# Side-chain preferences of a nanobody designed against a taro storage protein

The target was the 12kD storage protein from Colocasia esculenta: NIPFTNNLLFSGQVLYGDGRLTAKNHQLVMQGDCNLVLYGGKYGWQSNTHGNGEHCFLRLNHKGELIIKDDDFKTIWSSSSSSKQGDYVLILRDDGFAVIYGPAIWETSPQ

The starting binder was a nanobody (VHH) of 113 residues: QVQLQESGGGLVQPGGSLRLSCAASGTDLRDDPMGWYRQAPGKERELVASIYSDGSTKYAESVEGRFTISRDNVKNTLYLQMNSLKPEDTAMYYCRDDEYDSWGQGTQVTVSS

Here is the predicted structure of the unmutated complex.
Amino acid sequence: NIPFTNNLLFSGQVLYGDGRLTAKNHQLVMQGDCNLVLYGGKYGWQSNTHGNGEHCFLRLNHKGELIIKDDDFKTIWSSSSSSKQGDYVLILRDDGFAVIYGPAIWETSPQ
Amino acid sequence: QVQLQESGGGLVQPGGSLRLSCAASGTDLRDDPMGWYRQAPGKERELVASIYSDGSTKYAESVEGRFTISRDNVKNTLYLQMNSLKPEDTAMYYCRDDEYDSWGQGTQVTVSS
């Protein structure tokens, strides 16, 4: 079974312990060594944070910032993409780019 | 405009227990990484208990086995259960929401005979 969030990380969600997003032959992996690595692309990408923290987790916050923190909440790496409070999504696209979209600008009203 | 308000501190004898509360407004805590910190006079603020998005927890060695962090998303409140209190636990206790880098104003815990 393939969940619809296979290539998506919504704000408030985390990846850790080799958790990953997948799109076609691309993977964005929050590795156990505290490095965030994009595999499968022509040029590759990494946060270059191997060994910089223990038990690291990757979180997309509600200001549109993608952050790696260790288990003492020390910031190891940041996308430095902070914006207004809202709901955001990180999408690993089929073309191999991981891109943050948001904030949400419209939603249905509760009945 | 996230606001955090700690409560539940007080004066307690060694071996006693207290339960601290951190009520949040302006946002839902849900799965935010959060922590309880403490600061004794003349010392730096230190992280004593943390809870992560997956519900896992971590404790400073000095409080492990005695303190328990938990959260109640219905009441939008973070808790710290402190058992077997010692004089060295005396400090101002603060909660922090890591998502918004928000702090409360603190609640005093004093452990004294």

The modelled site on the target comprised strand residues Gly12, Val14, Phe57, Arg59, Asn61 and Lys69 and loop residues Tyr16, His62, Lys63, Asp71, Asp72, Phe73 and Gln85. All structures and binding effects came from computation rather than experiment.

Residues were numbered sequentially along each chain, not by an antibody scheme. Below, target residues are labelled as such, and all others belong to the binder. Each mutant was made from, and compared with, the baseline, meaning the best design up to that point.

## CDR1 backbone and acidic residues

For Asp32Asn with Pro33Asn, the predicted change in binding was a decrease. The pair removed a negative charge and a backbone-restraining ring from CDR1. Neither the starting design nor the mutant could be placed reliably on the target, so no contact explained the result.

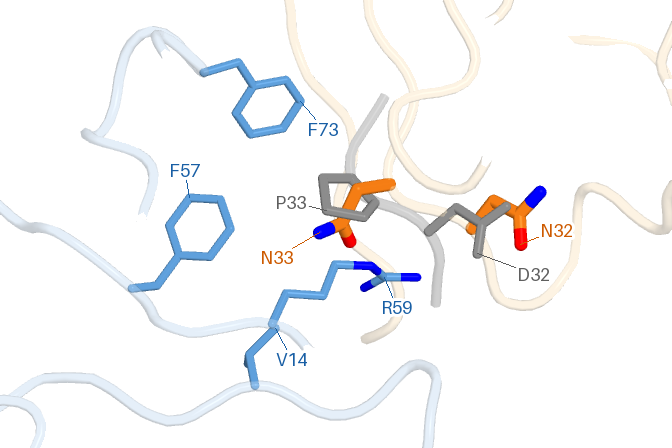
Asp32Asn and Pro33Asn, with old side chains in gray, new ones in orange, and target Val14, Phe57, Arg59 and Phe73 in blue. The close-ups each come from a single predicted structure, whose polar contacts are dashed; the discussion ignores those that don't recur across predictions.

In the Asp31Thr mutant, predicted recognition of the target was poorer. A CDR1 carboxylate gave way to a neutral, branched side chain, but the binding geometry remained too uncertain to interpret.

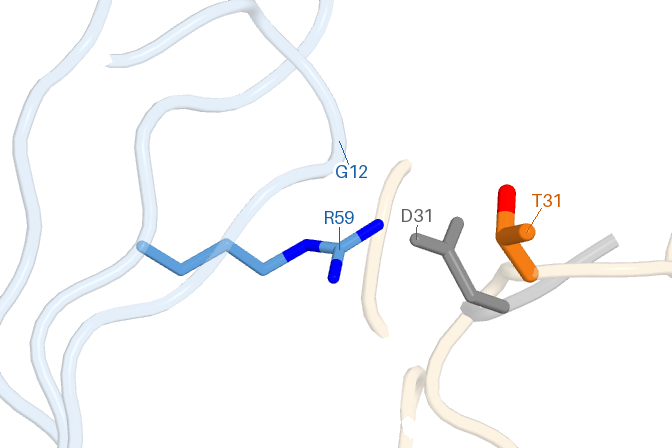
Asp31Thr, shown with target Gly12 and Arg59.

The expected effect of Gly35Asn on affinity was detrimental. Adding a side chain at the end of CDR1 may have crowded the nanobody's own structure, although there was again no dependable model of the complex.

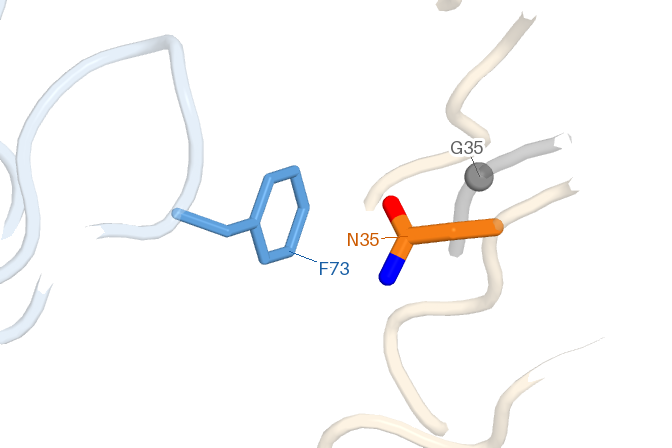
Gly35Asn, shown with target Phe73.

Pro33Asn alone gave a decrease in computed binding. The substitution was therefore unfavorable in this background even with Asp32 intact. The binder's placement was still unresolved, and the starting design remained the baseline.

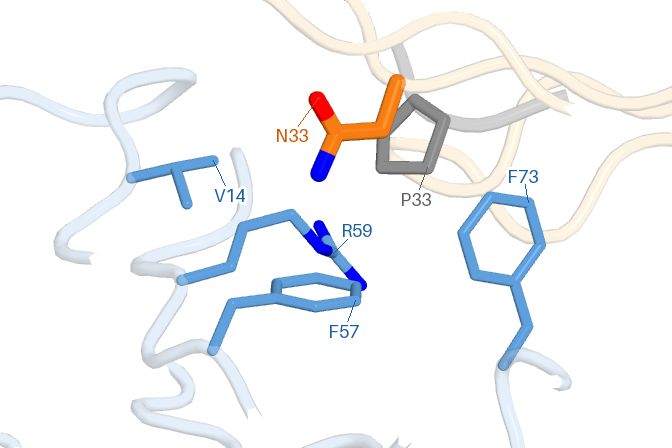
Pro33Asn, shown with target Val14, Phe57, Arg59 and Phe73.

## CDR2 and neighboring contacts

In the mutant combining Tyr52Phe and Asp54Trp, predicted recognition was better, and this design became the baseline. The binder now adopted a well-defined position. In CDR2, Phe52 lay against target Phe57, Asp71 and Phe73, while Trp54 covered target Val14, Tyr16 and Phe57. Removing a hydroxyl and exchanging a carboxylate for a broad indole ring plausibly suited this largely nonpolar patch, but neither mutation was tested alone.

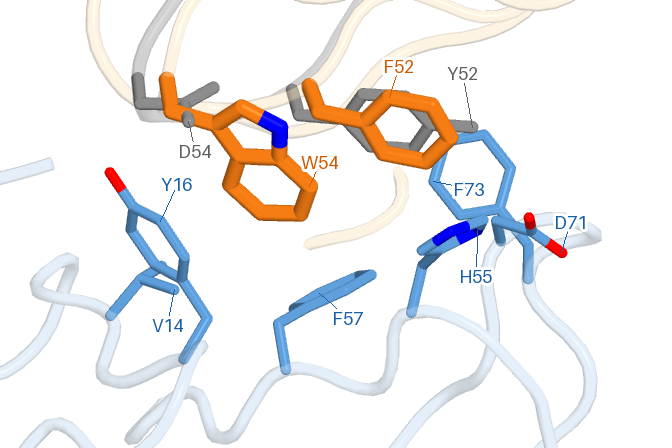
Tyr52Phe and Asp54Trp, shown with target Val14, Tyr16, His55, Phe57, Asp71 and Phe73.

The effect of Met34Val on modelled affinity was detrimental. This CDR1 residue only grazed target Phe73 in either form, yet packing was lost between Pro33 and target Phe57, framework Leu47 and target Phe73, and Ser53 and target Val14. The shorter, branched valine may have given less support to the surrounding binding surface.

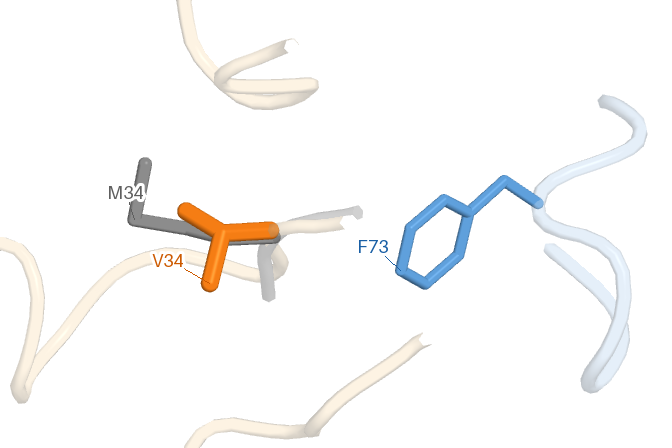
Met34Val, shown with target Phe73.

For Lys58Arg with Asp98Asn, predicted binding decreased. In the baseline, Lys58 of CDR2 formed salt bridges with target Asp71 and Asp72, while Asp98 of CDR3 paired with target Lys69 and rested against target Phe73. The mutant had no reliable binding orientation. Arginine kept the positive charge in a different shape and asparagine removed a negative one, so either could have disturbed these pairings.

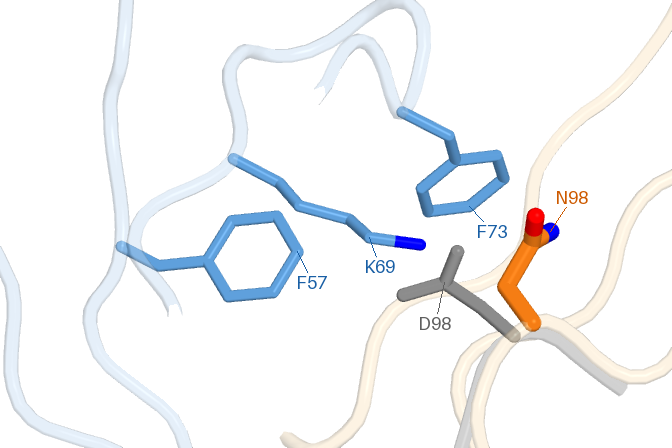
Asp98Asn, shown with target Phe57, Lys69 and Phe73.

## Position 33 and the target's phenylalanines

When Pro33Asn was made in the baseline carrying Phe52 and Trp54, predicted recognition was essentially unchanged, and the mutation was not retained. Proline had contacted target Phe57, Arg59 and Phe73, whereas asparagine reached only target Phe73. Ser53 also lost its contact with target Val14. The reduced packing thus carried no evident penalty, and the same mutation fared differently in different backgrounds.

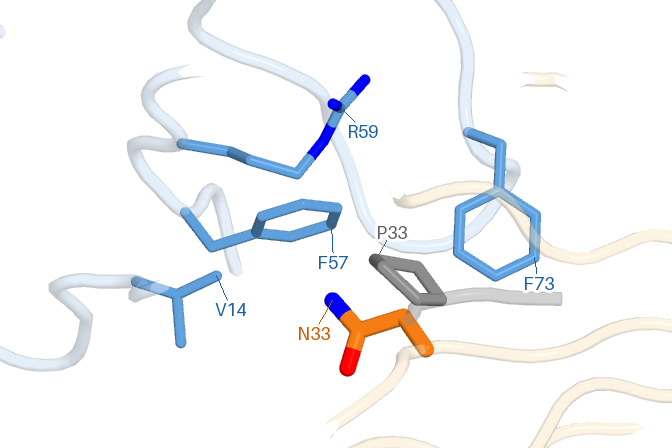
Pro33Asn, shown with target Val14, Phe57, Arg59 and Phe73.

The expected effect of Pro33Gln on affinity was beneficial, and the mutation entered the baseline. Glutamine kept proline's packing against target Phe57 and Phe73, though not target Arg59. Contacts of Ser53 with target Val14 and Tyr100 with target Gln85 also disappeared. Being one methylene longer than asparagine probably let glutamine span both aromatic rings, but the contacts did not explain its advantage over proline.

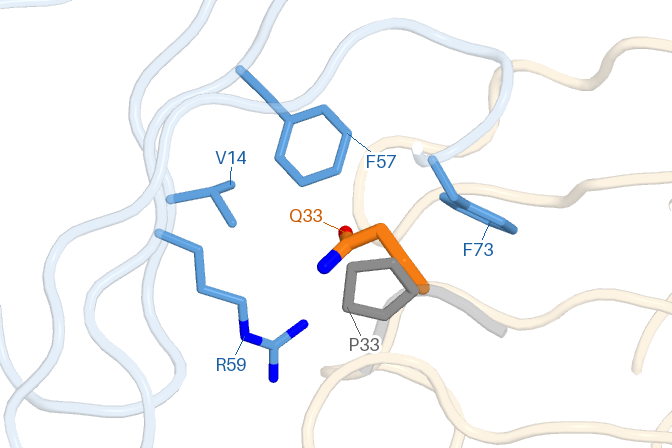
Pro33Gln, shown with target Val14, Phe57, Arg59 and Phe73.

## Charges around target Arg59 and Lys69

For Arg96Met in CDR3, no appreciable change in binding was predicted, and arginine was kept. Methionine removed a positive charge close to target Lys69 and added packing against target Phe73. Target Arg59 gained a backbone hydrogen bond and a salt bridge with Asp98, but lost its backbone hydrogen bond with Asp31 and its salt bridges with Asp32 and Glu99. Glu99 also came into contact with target Gly12. These gains and losses may have cancelled.

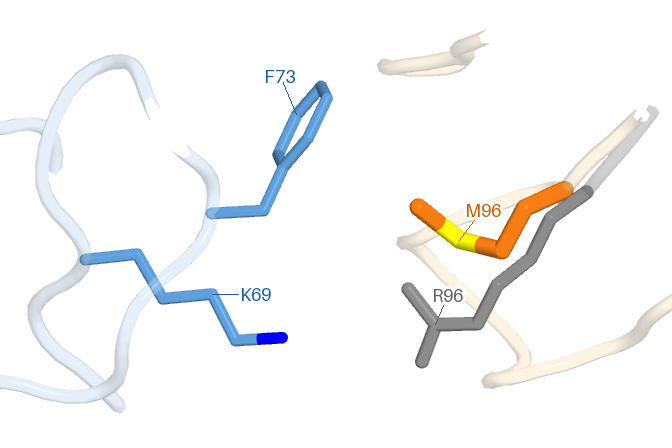
Arg96Met, shown with target Lys69 and Phe73.

In the Arg30Ser mutant, computed recognition was better, and Ser30 was carried forward. Neither side chain at this CDR1 position made a persistent contact with the target. However, target Arg59 exchanged its bonds with Asp31 and Asp32 for a backbone hydrogen bond and a salt bridge with Asp98. A similar exchange had accompanied Arg96Met without net benefit, so the improvement may instead have reflected altered loop conformation or reduced positive charge.

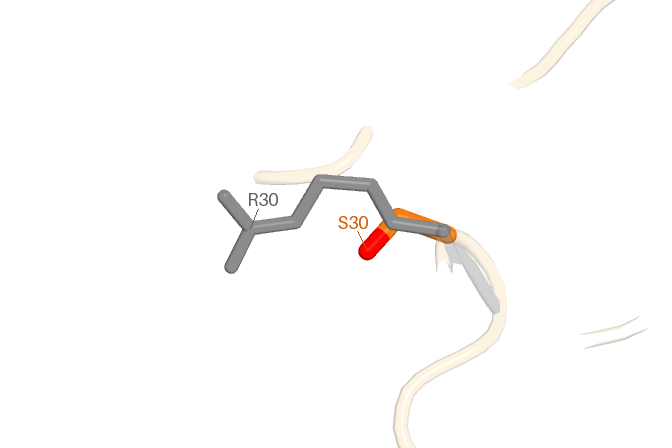
Arg30Ser, with no target residue near enough to be drawn.

## CDR2 beside target Phe73

The joint effect of Ser50Leu and Phe52Tyr on predicted affinity was strongly detrimental. Ser50 and Phe52 had both lain against target Phe73, with Phe52 also meeting target Phe57 and Asp71, but the mutant could no longer be positioned with confidence. Leucine may have been too bulky, or the restored hydroxyl may have been poorly accommodated among the rings. The two effects were not separated.

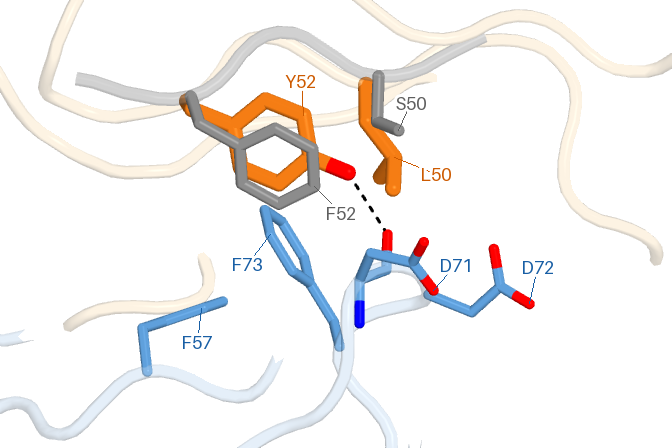
Ser50Leu and Phe52Tyr, shown with target Phe57, Asp71, Asp72 and Phe73.

## Polar side chains of CDR3 and CDR1

Asp98Gln produced a decrease in modelled binding. Aspartate had formed salt bridges with target Arg59 and Lys69, whereas glutamine offered only a backbone hydrogen bond with target Lys69 and continued packing against target Phe73. Asp32 regained its salt bridge with target Arg59 and Arg96 no longer sat near target Lys69, but Glu99 and Tyr100 lost packing against target Asn61 and His62, respectively. A negative charge appeared to suit this position between basic residues.

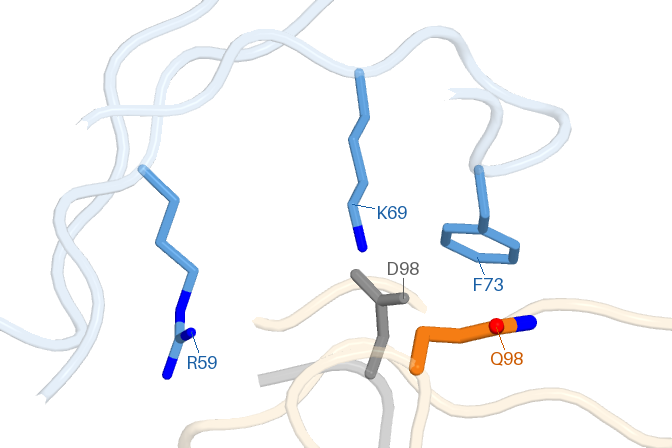
Asp98Gln, shown with target Arg59, Lys69 and Phe73.

In the Tyr100Phe mutant, predicted recognition was poorer. The CDR3 tyrosine had both leaned on target His62 and hydrogen-bonded to it, while phenylalanine merely brushed target His62 and Gln85. Asp98 also lost its bonds with target Arg59. Because only the hydroxyl was removed, that group probably helped hold the loop in place.

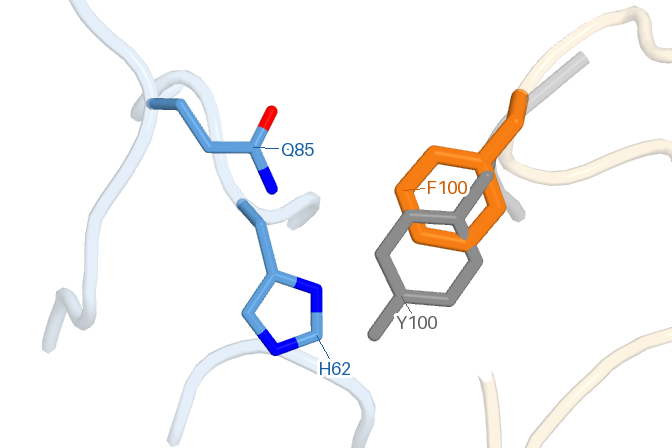
Tyr100Phe, shown with target His62 and Gln85.

The expected effect of Gln33Asn on affinity was severely detrimental. Asparagine still touched target Phe57 and Phe73, but Asp98 lost its bonds with target Arg59, and Glu99 its packing against target Asn61. The shorter side chain may have reached the rings only by shifting the binder at the expense of CDR3. The local contacts alone did not account for so large a loss.

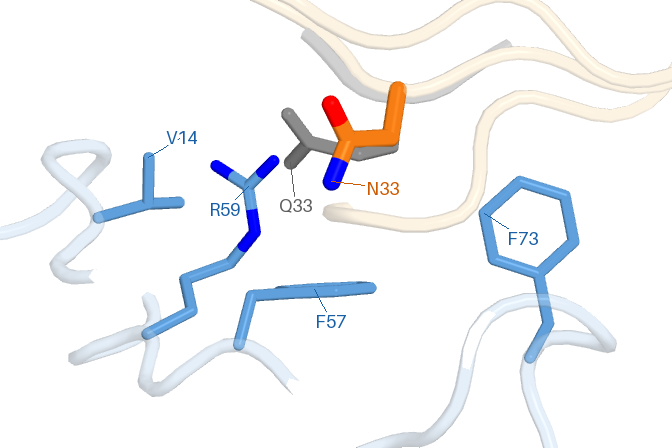
Gln33Asn, shown with target Val14, Phe57, Arg59 and Phe73.

For Tyr100Gln, the computed change in binding was a decrease. The hydrogen bond and packing with target His62 vanished, glutamine found no stable partner, and Asp98 again separated from target Arg59. Together with Tyr100Phe, this suggested that the position needed both a rigid ring and a polar tip.

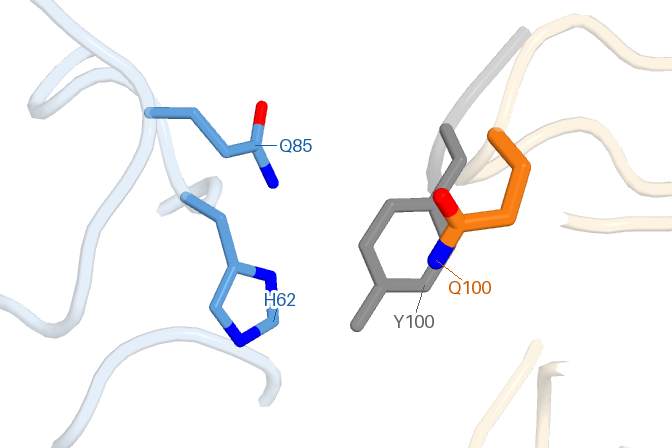
Tyr100Gln, shown with target His62 and Gln85.

## CDR1 near target Phe73 and Arg59

In the Met34Tyr mutant, predicted recognition was better, and this design became the baseline. Tyrosine, like methionine, made only marginal contact with target Phe73. Elsewhere, Asp31 recovered its backbone hydrogen bond with target Arg59 and Tyr100 gained a hydrogen bond to target Gln85, while target Arg59 lost its bonds with Asp98 and its packing with Glu99. Given the opposite result with valine, a larger residue here may have acted indirectly by supporting the binding loops.

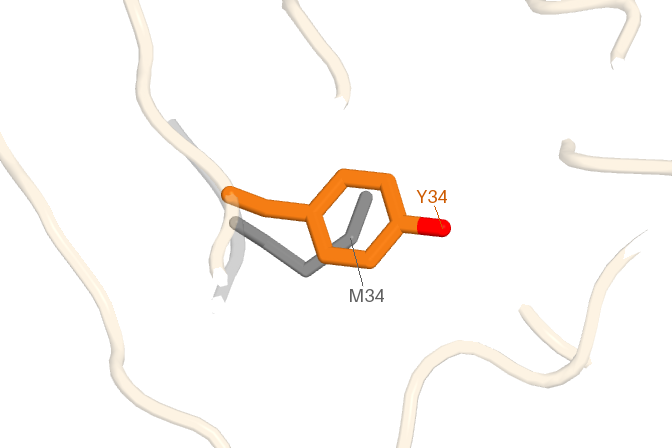
Met34Tyr, with no target residue near enough to be drawn.

The effect of Asp32Asn on modelled affinity was detrimental, and aspartate was retained. In the baseline, Asp32 formed a salt bridge with target Arg59, which the similarly sized but neutral asparagine scarcely contacted. Glu99 also lost its hydrogen bonds to the backbone and side chain of target His62. Target Lys69 gained a backbone hydrogen bond with Asp98 and was no longer close to Arg96, but this apparently did not compensate.

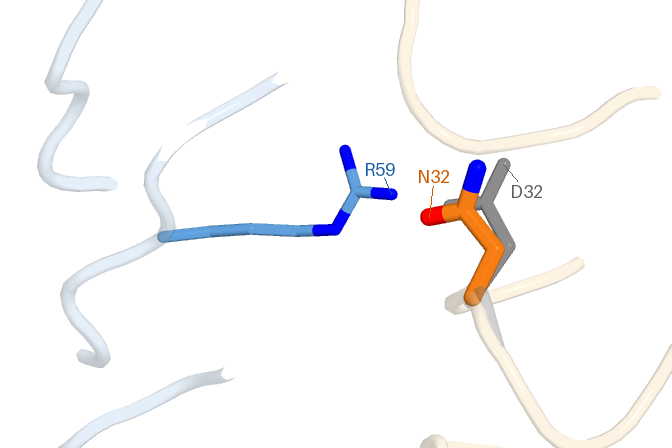
Asp32Asn, shown with target Arg59.

## The interface as a whole

The best design carried Arg30Ser, Pro33Gln, Met34Tyr, Tyr52Phe and Asp54Trp. It had a confidently modelled interface and was predicted to bind far better than the starting nanobody.

Its sequence was: QVQLQESGGGLVQPGGSLRLSCAASGTDLSDDQYGWYRQAPGKERELVASIFSWGSTKYAESVEGRFTISRDNVKNTLYLQMNSLKPEDTAMYYCRDDEYDSWGQGTQVTVSS

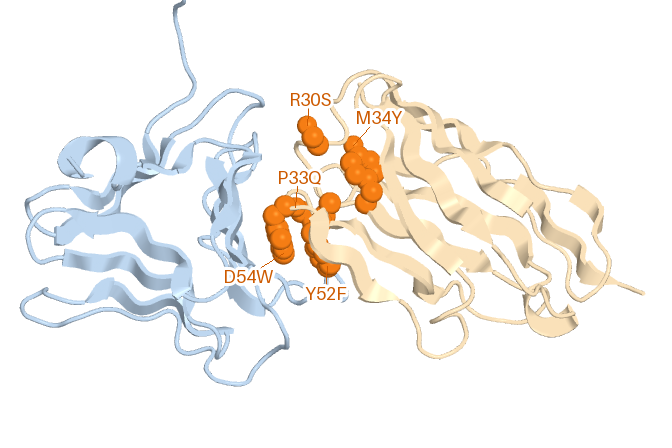
The whole final complex, with the target in pale blue, the binder in pale orange, and side chains that differ from the start as orange spheres.

The predictions favored aromatic packing flanked by complementary charges. Phe52 and Trp54, introduced together, covered target Val14, Tyr16, Phe57 and Phe73. Leu47 and the small Ser50 also met target Phe73, and glutamine was preferred to proline or asparagine at position 33. Around this patch, acidic Asp32 and Glu99 paired with target Arg59, Asp98 with target Lys69, and basic Lys58 with target Asp71 and Asp72. Tyrosine at position 100 supplied hydrogen bonds to target His62 and Gln85, while Ser30 and Tyr34 were favored despite little or no direct contact.

The predictions disfavored neutralizing Asp32 or Asp98, shortening Gln33, placing valine at position 34, and removing the hydroxyl or ring of Tyr100. They also strongly disfavored combining a bulkier leucine at position 50 with tyrosine at position 52, beside target Phe73.